Student: How does a minibinder hold a site that mixes acidic and basic side chains with aromatic rings and exposed loop backbone? The target is an antitoxin SocA-like Panacea domain-containing protein from Alphaproteobacteria.

Its sequence is: MLRFQFDEKKGVEALTYVASKWPGLTAFFAAKVLFFAEKQHLNRYSRPIVGDTFIAMPNGPVPSTLYDFIKGRLDQAGDPDAIMAALLIERDPYPRVAAQRAPDLDALSPSDLECLDEAIAFCRGRGFGALSGLTHQERAWLEAPANGPMDYEHMIEGDDREVIVAEAREFASYGVL

The starting binder is: MEEQIRESVEVALERGSRNLFVFLPVSPEVEETTERVLAERGVRGEKIKVSSNTLEYRLSRRR

Structure prediction before any mutation:
Amino acid sequence: MLRFQFDEKKGVEALTYVASKWPGLTAFFAAKVLFFAEKQHLNRYSRPIVGDTFIAMPNGPVPSTLYDFIKGRLDQAGDPDAIMAALLIERDPYPRVAAQRAPDLDALSPSDLECLDEAIAFCRGRGFGALSGLTHQERAWLEAPANGPMDYEHMIEGDDREVIVAEAREFASYGVL
Amino acid sequence: MEEQIRESVEVALERGSRNLFVFLPVSPEVEETTERVLAERGVRGEKIKVSSNTLEYRLSRRR
């Protein structure tokens, strides 16, 4: 299984960035933005943005660690105070998140922002059912155990797949996000 | 340092990679050396800074 070490600091900045661009960001839409951004970045740049493990949930992929944060579950967080400083997390009537400060853009590369911006625009143009349905067609979701971890290798597609996989495995072994 | 950069570039080019990673502490010397080696091979690279220990370039080649 291709997997990466999750970068909590980058994850918080990426989520803060998305929330700053999307008023009323719900847990569902945050999860889909992060999935499509990570998939696009992996295919374009052979590394993740933040490297969270995606879970094949019934309504599509969710980033395990960041999804817990959006739902207000910070028990596994390395720095819960930093998360609460960056994000206003609300659960009533449903899980959603807002940015409480500007994202630290020094923590995000130009390629990260490119893919986050594209994923925001893509998801914001669609509704819950359309996005859930699109993600049910994803190989990585289809091949994962139900409610189990998705393999990043299955997110890599196209004619250059073998080269991208080799490069991504090299990054997984040696790279720092 | 230069030898490792040259090896990284050679592997990326032989593999047909569109992206180059250099796994060294990032410094102006590492960046300048990487750009010089890419230029020697006729490859254009757009620098994508990732972290203090990973230097990233997006590669393109003339047709």

Tutor: It has to cover greasy surface while finding partners for the polar groups it buries. Each step alters the best design so far, which we call the template. All structures, and all verdicts on whether binding rises, falls or holds, are computed rather than measured.

Student: What happens when the binder takes Arg15Lys, Leu20Val and Arg58Glu?

Tutor: Computed binding goes down sharply, and no reliable complex emerges. In the template, Arg15 on the first helix lies against target Val163 and Ala166 and forms a salt bridge with Glu170. Arg58 on the third strand hydrogen-bonds to the backbone of target Arg44 and rests on Tyr45, while Leu20 has no steady contact. Lysine has less reach and glutamate cannot donate that bond, but the effects cannot be separated.

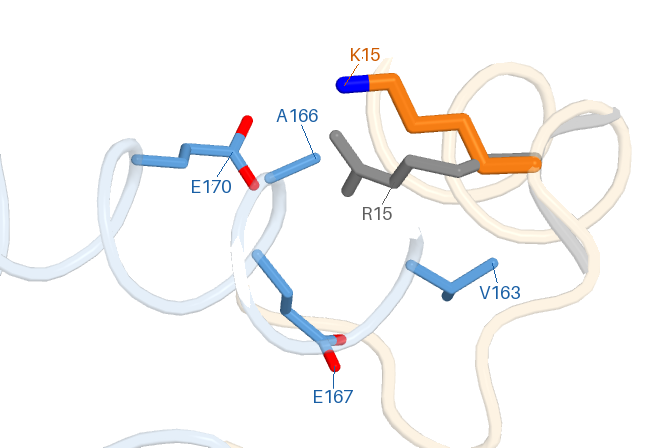
Arg15Lys is overlaid on the template's pose, with the old side chain gray, the new one orange, and target Val163, Ala166, Glu167 and Glu170 blue. These views use one predicted model apiece and draw its polar contacts as dashes; a bond that most other predictions lack is treated as absent in the text.

Student: And Asn19Lys alone?

Tutor: It sends computed binding far down, leaving the binder's placement uncertain. Asn19, on the first strand, touches target Tyr45 and hydrogen-bonds to Ser46, Glu167 and the Arg44 backbone. Its short amide can both donate and accept hydrogen bonds, a fit that a long, charged lysine probably cannot copy.

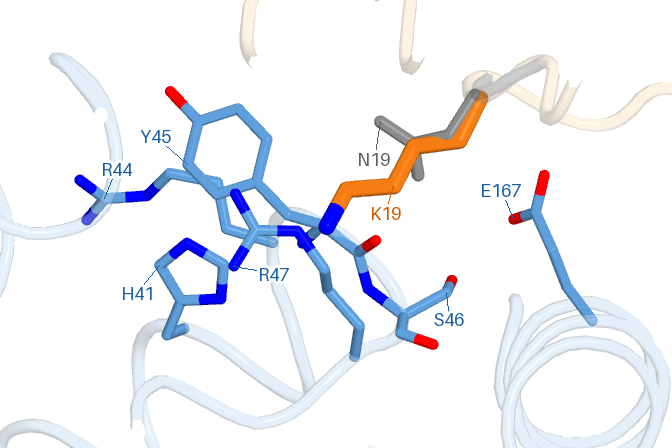
Asn19Lys is overlaid on the template's pose beside target Arg44, Tyr45, Ser46 and Glu167.

Student: What about Glu56His?

Tutor: Computed binding goes up, and this becomes the template. Glu56, on the third strand, lies against target Arg47 in a salt bridge. Histidine keeps that contact, trades the bridge for a hydrogen bond and also meets target Tyr45. A polar ring that engages both residues seems worth more here than the charge pair.

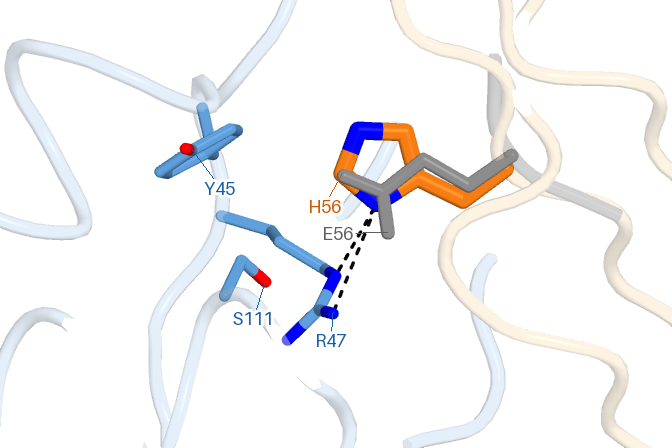
Glu56His is shown with target Tyr45, Arg47 and Ser111.

Student: How does Ile48Leu fare?

Tutor: Computed binding stays about level, so the template keeps Ile48. On the second strand, isoleucine only grazes target Arg47 and Ser109 through Ser111. Leucine settles against target Tyr45, but binder Thr54 stops packing against target Val176. The gain and loss may cancel.

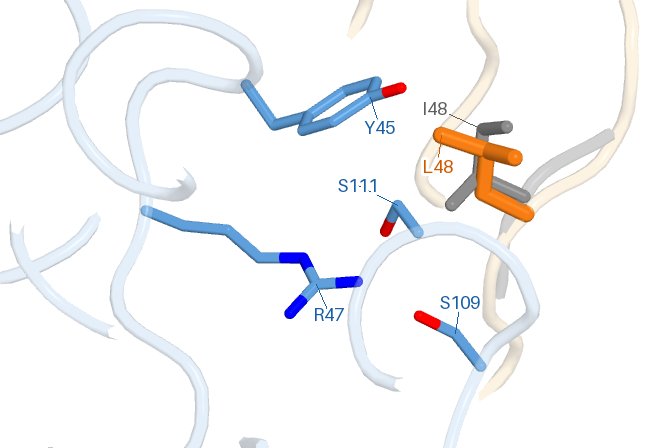
Ile48Leu is shown with target Tyr45, Arg47, Ser109 and Ser111.

Student: What of Asn19Tyr, Ile48Val and Ser52Pro together?

Tutor: Computed binding drops steeply, with no dependable bound arrangement. The template's Asn19 still holds the target's Arg44 backbone and Tyr45, where a bulky tyrosine may not fit. Ile48 and Ser52 touch the target only lightly, though that does not clear their substitutions of blame.

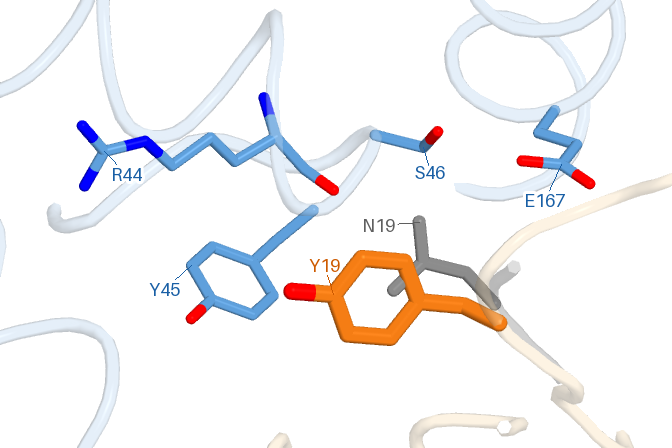
Asn19Tyr is overlaid on the template's pose near target Arg44, Tyr45, Ser46 and Glu167.

Student: And Ser52Pro by itself?

Tutor: That is enough to take computed binding far down and leave the complex unresolved. Ser52 merely brushes target Val176, so its contacts do not explain this. Proline restricts the backbone and may distort the loop that presents binder Ser51 and Thr54 to Val176.

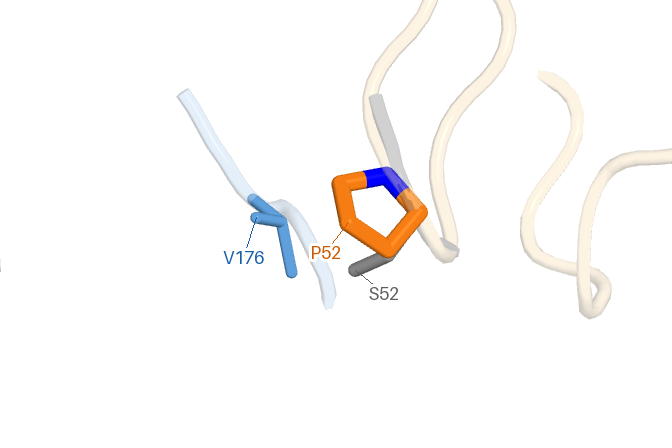
Ser52Pro is overlaid on the template's pose next to target Val176.

Student: What does Asn19Arg do?

Tutor: Computed binding falls a long way, and the binder has no convincing placement. Arginine could in principle donate a hydrogen bond to the target's Arg44 backbone, as asparagine does. Like lysine, however, it is probably too long, and it brings positive charge near the target's arginines.

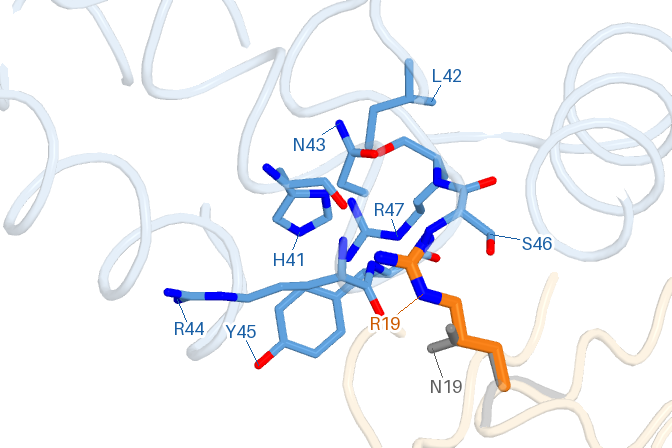
Asn19Arg is overlaid on the template's pose along the target stretch from His41 to Arg47.

Student: Suppose the step combines Arg15His, Asn19Leu and Phe21His?

Tutor: Down goes computed binding, by a wide margin and without a trustworthy complex. In this template, Arg15 forms salt bridges with both target Glu167 and Glu170, and Phe21 on the first strand sits against target Ser46, Arg47 and Phe171. Histidine is mostly neutral, unlike arginine, and more polar than phenylalanine, while leucine lacks the amide of Asn19. Any of these could matter.

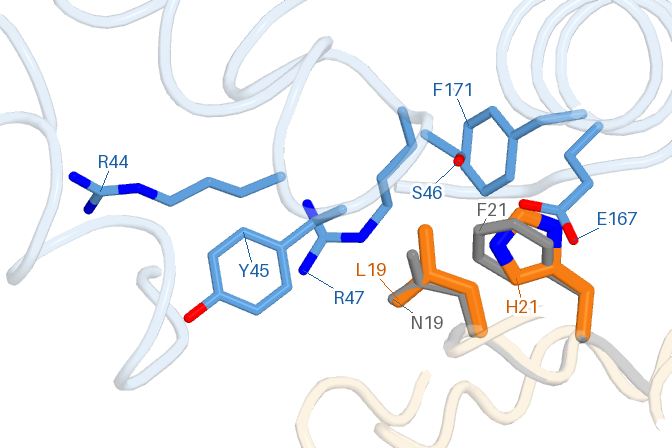
Phe21His and Asn19Leu are overlaid on the template's pose by target Arg44 through Arg47, Glu167 and Phe171.

Student: And Arg15Leu, Phe21His and Ser51Gln?

Tutor: Computed binding again goes far down, with no clear docking. Leucine cannot pair with the target's glutamates, and histidine may cover target Phe171 less well. Binder Ser51 nestles against target Val176 and hydrogen-bonds to its backbone, where glutamine may be too long. Phe21His is never tested alone, so its share is unknown.

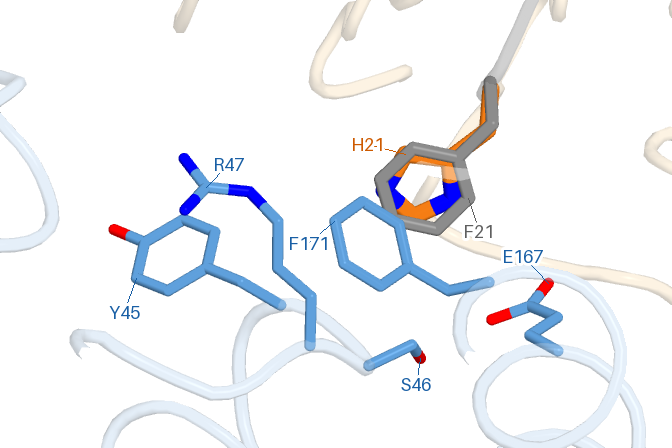
Phe21His is shown with target Ser46, Arg47, Glu167 and Phe171.

Student: What comes of Glu14Lys, Lys49Ala and Leu55Ile?

Tutor: This step takes computed binding up, and all three substitutions enter the template. Lys49, on the second strand, touches target Ser109 and hydrogen-bonds to the Ala107 backbone, but sits near the like charge of target Lys10. Alanine just skims target Arg47 and Ser109. Elsewhere, binder Ile48 gains contact with target Tyr45 and binder Ser51 with target Leu177, while binder Thr54 loses its packing against Val176. Relief of repulsion is a plausible cause, although positions 14 and 55, without steady target contacts before or after, could act indirectly.

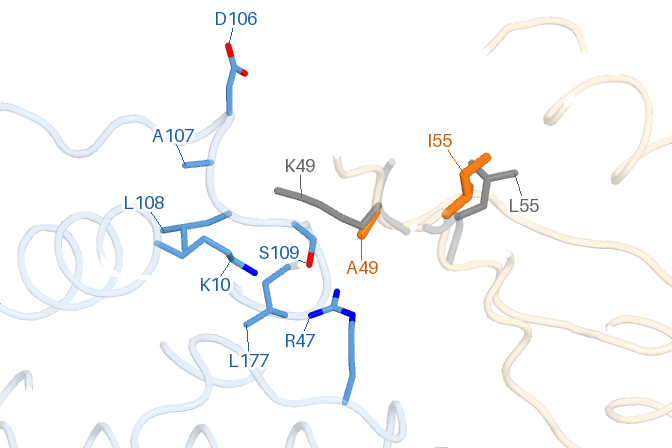
Lys49Ala and Leu55Ile are shown with target Lys10, Arg47, Ala107, Ser109 and Leu177.

Student: How about Phe23Gln, Ile48Val and Thr54Ser?

Tutor: There is a large fall in computed binding, and the bound geometry is uncertain. From its loop, binder Phe23 covers target Glu170, Phe171, Tyr174 and Gly175. Binder Thr54 also touches Phe171 and hydrogen-bonds to the Val176 backbone, and Ile48 meets target Tyr45. Each substitution removes nonpolar surface, which may be their shared cost.

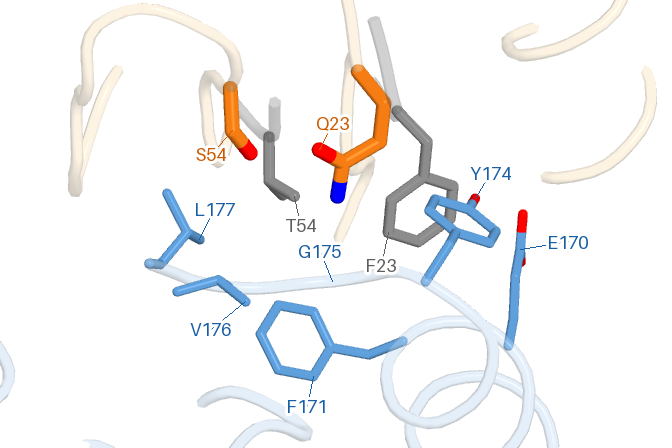
Phe23Gln and Thr54Ser are shown with target Glu170, Phe171, Tyr174 and Val176.

Student: And Ser17Phe, Phe21Asn and Phe23Asn?

Tutor: Computed binding goes down heavily, with no credible complex. Ser17, in a binder loop, hydrogen-bonds to target Glu167, which a phenyl ring cannot do. Meanwhile both rings that contact target Phe171 become small amides. A new ring at 17 apparently cannot make up for these changes.

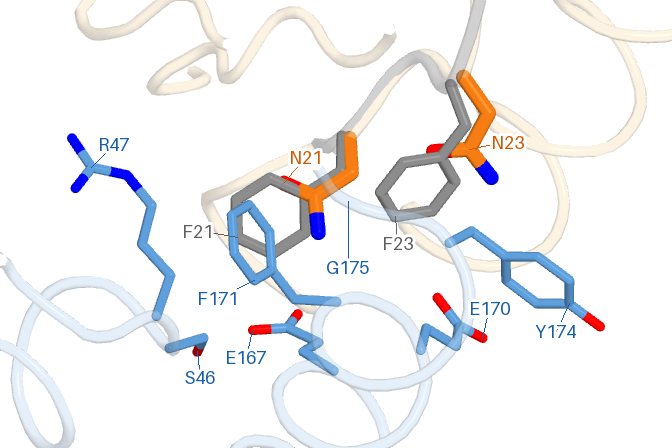
Phe21Asn and Phe23Asn are overlaid on the template's pose near target Arg47, Glu170, Phe171 and Tyr174.

Student: What follows from Phe21Arg, Phe23Leu and Arg58Lys?

Tutor: They push computed binding far down and leave the docking in doubt. Arginine at 21 would replace a ring lying against target Arg47 with a like charge. Leucine offers target Phe171 and Tyr174 less surface, and lysine lacks the flat guanidinium that may suit target Tyr45. None is isolated here.

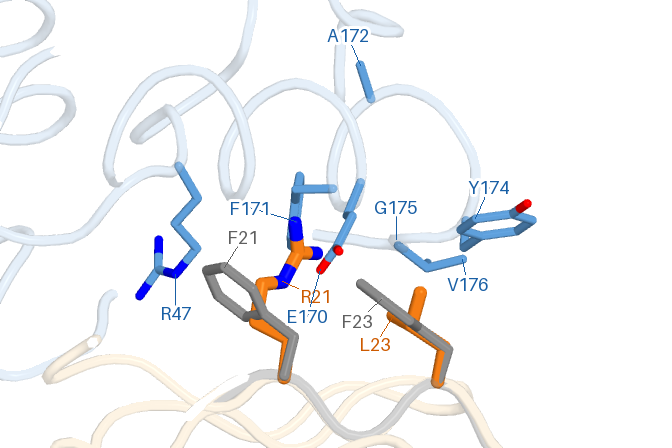
Phe21Arg and Phe23Leu are overlaid on the template's pose beside target Arg47, Glu170, Phe171 and Tyr174.

Student: What about Arg15Met, Phe23Met and Arg58Gly?

Tutor: Computed binding goes down a great deal. Met15 loses both salt bridges and scarcely reaches target Val163. Met23 keeps target Glu170, Tyr174 and Gly175 but misses Phe171, and Gly58 gives up target Arg44 and Tyr45. The interface thins in three places, and each may contribute.

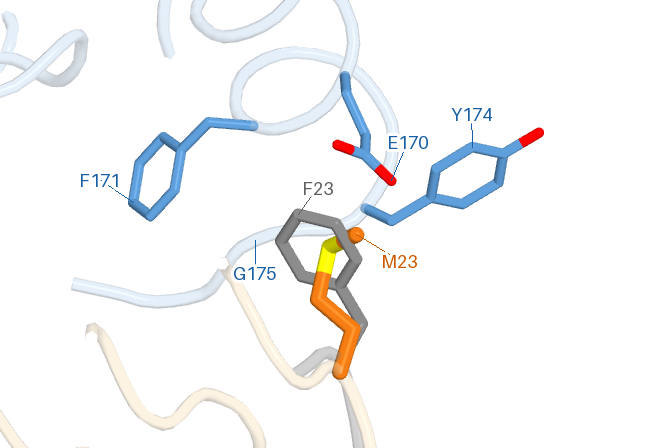
Phe23Met is shown with target Glu170, Phe171, Tyr174 and Gly175.

Student: And Phe23Leu on its own?

Tutor: Computed binding goes down, though less drastically. Leucine retains target Tyr174 but loses Glu170, Phe171 and Gly175. Binder Arg15 also gains contact with target Ala166 while losing its bridge to Glu167. Being hydrophobic seems insufficient at 23, where the target appears to favor a broad, flat ring.

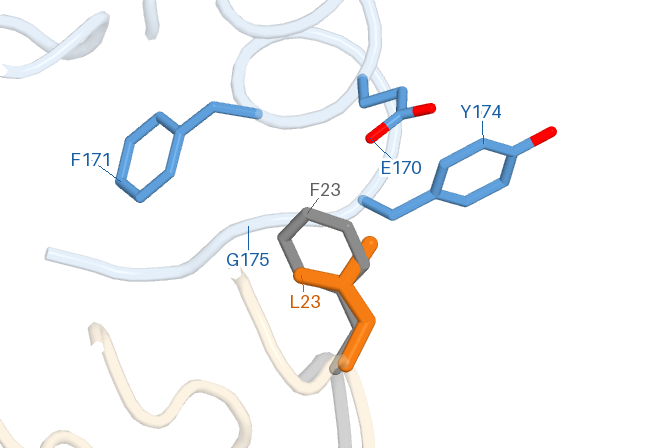
Phe23Leu is shown with target Glu170, Phe171, Tyr174 and Gly175.

Student: What happens with Lys14Glu, Ala49Lys and His56Glu?

Tutor: Computed binding plunges, and no reliable complex remains. These reversions would remove the histidine from target Tyr45 and Arg47 and return a lysine near target Lys10, while position 14 has no steady contact to lose. What is left is the starting binder plus Leu55Ile, so that substitution alone does not appear to sustain the gains.

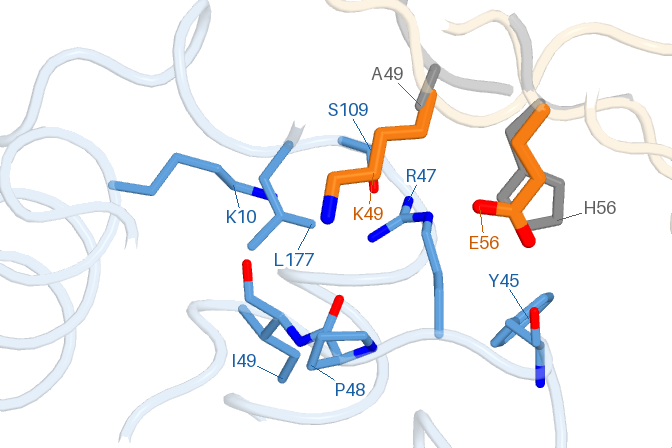
His56Glu and Ala49Lys are overlaid on the template's pose near target Lys10, Tyr45, Arg47 and Ser109.

Student: And Ala49Ser?

Tutor: Computed binding is essentially unchanged, and the template keeps alanine. Serine turns a glancing contact with target Arg47 into a hydrogen bond. However, binder Ile48, Ser51 and Asn53 lose their packing against target Tyr45, Leu177 and Val176, respectively, which may offset it.

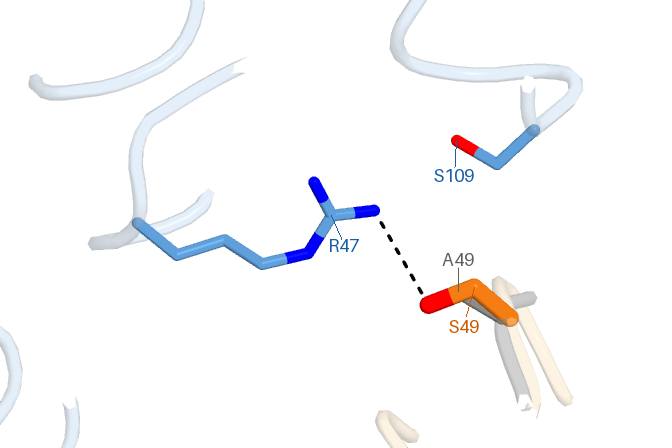
Ala49Ser is shown with target Arg47 and Ser109.

Student: Which design comes out best overall?

Tutor: The one carrying Glu14Lys, Lys49Ala, Leu55Ile and Glu56His. Its computed binding is far above that of the start, and its interface is predicted with confidence.

Its sequence is: MEEQIRESVEVALKRGSRNLFVFLPVSPEVEETTERVLAERGVRGEKIAVSSNTIHYRLSRRR

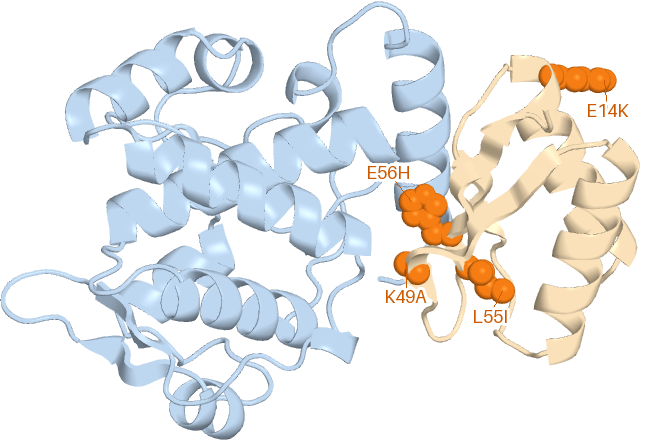
The whole final complex has the target in pale blue and the binder in pale orange, with side chains that differ from the start as orange spheres.

Student: So what does this target want from a binder?

Tutor: The predictions favor phenylalanines at binder positions 21 and 23 around target Phe171, with the direct evidence at 23. They favor a compact asparagine at 19 against the target's Arg44 backbone, and histidine over glutamate at 56, spanning target Tyr45 and Arg47.

With support only from combined substitutions, they also favor Arg15 facing the target's glutamates, Arg58 beside target Arg44 and Tyr45, and small polar Ser51 and Thr54 along target Val176. At 49, alanine and serine fare similarly.

They argue against long, positive side chains at 19, proline at 52, loss of the ring at 23 and, more tentatively, a positive charge near target Lys10.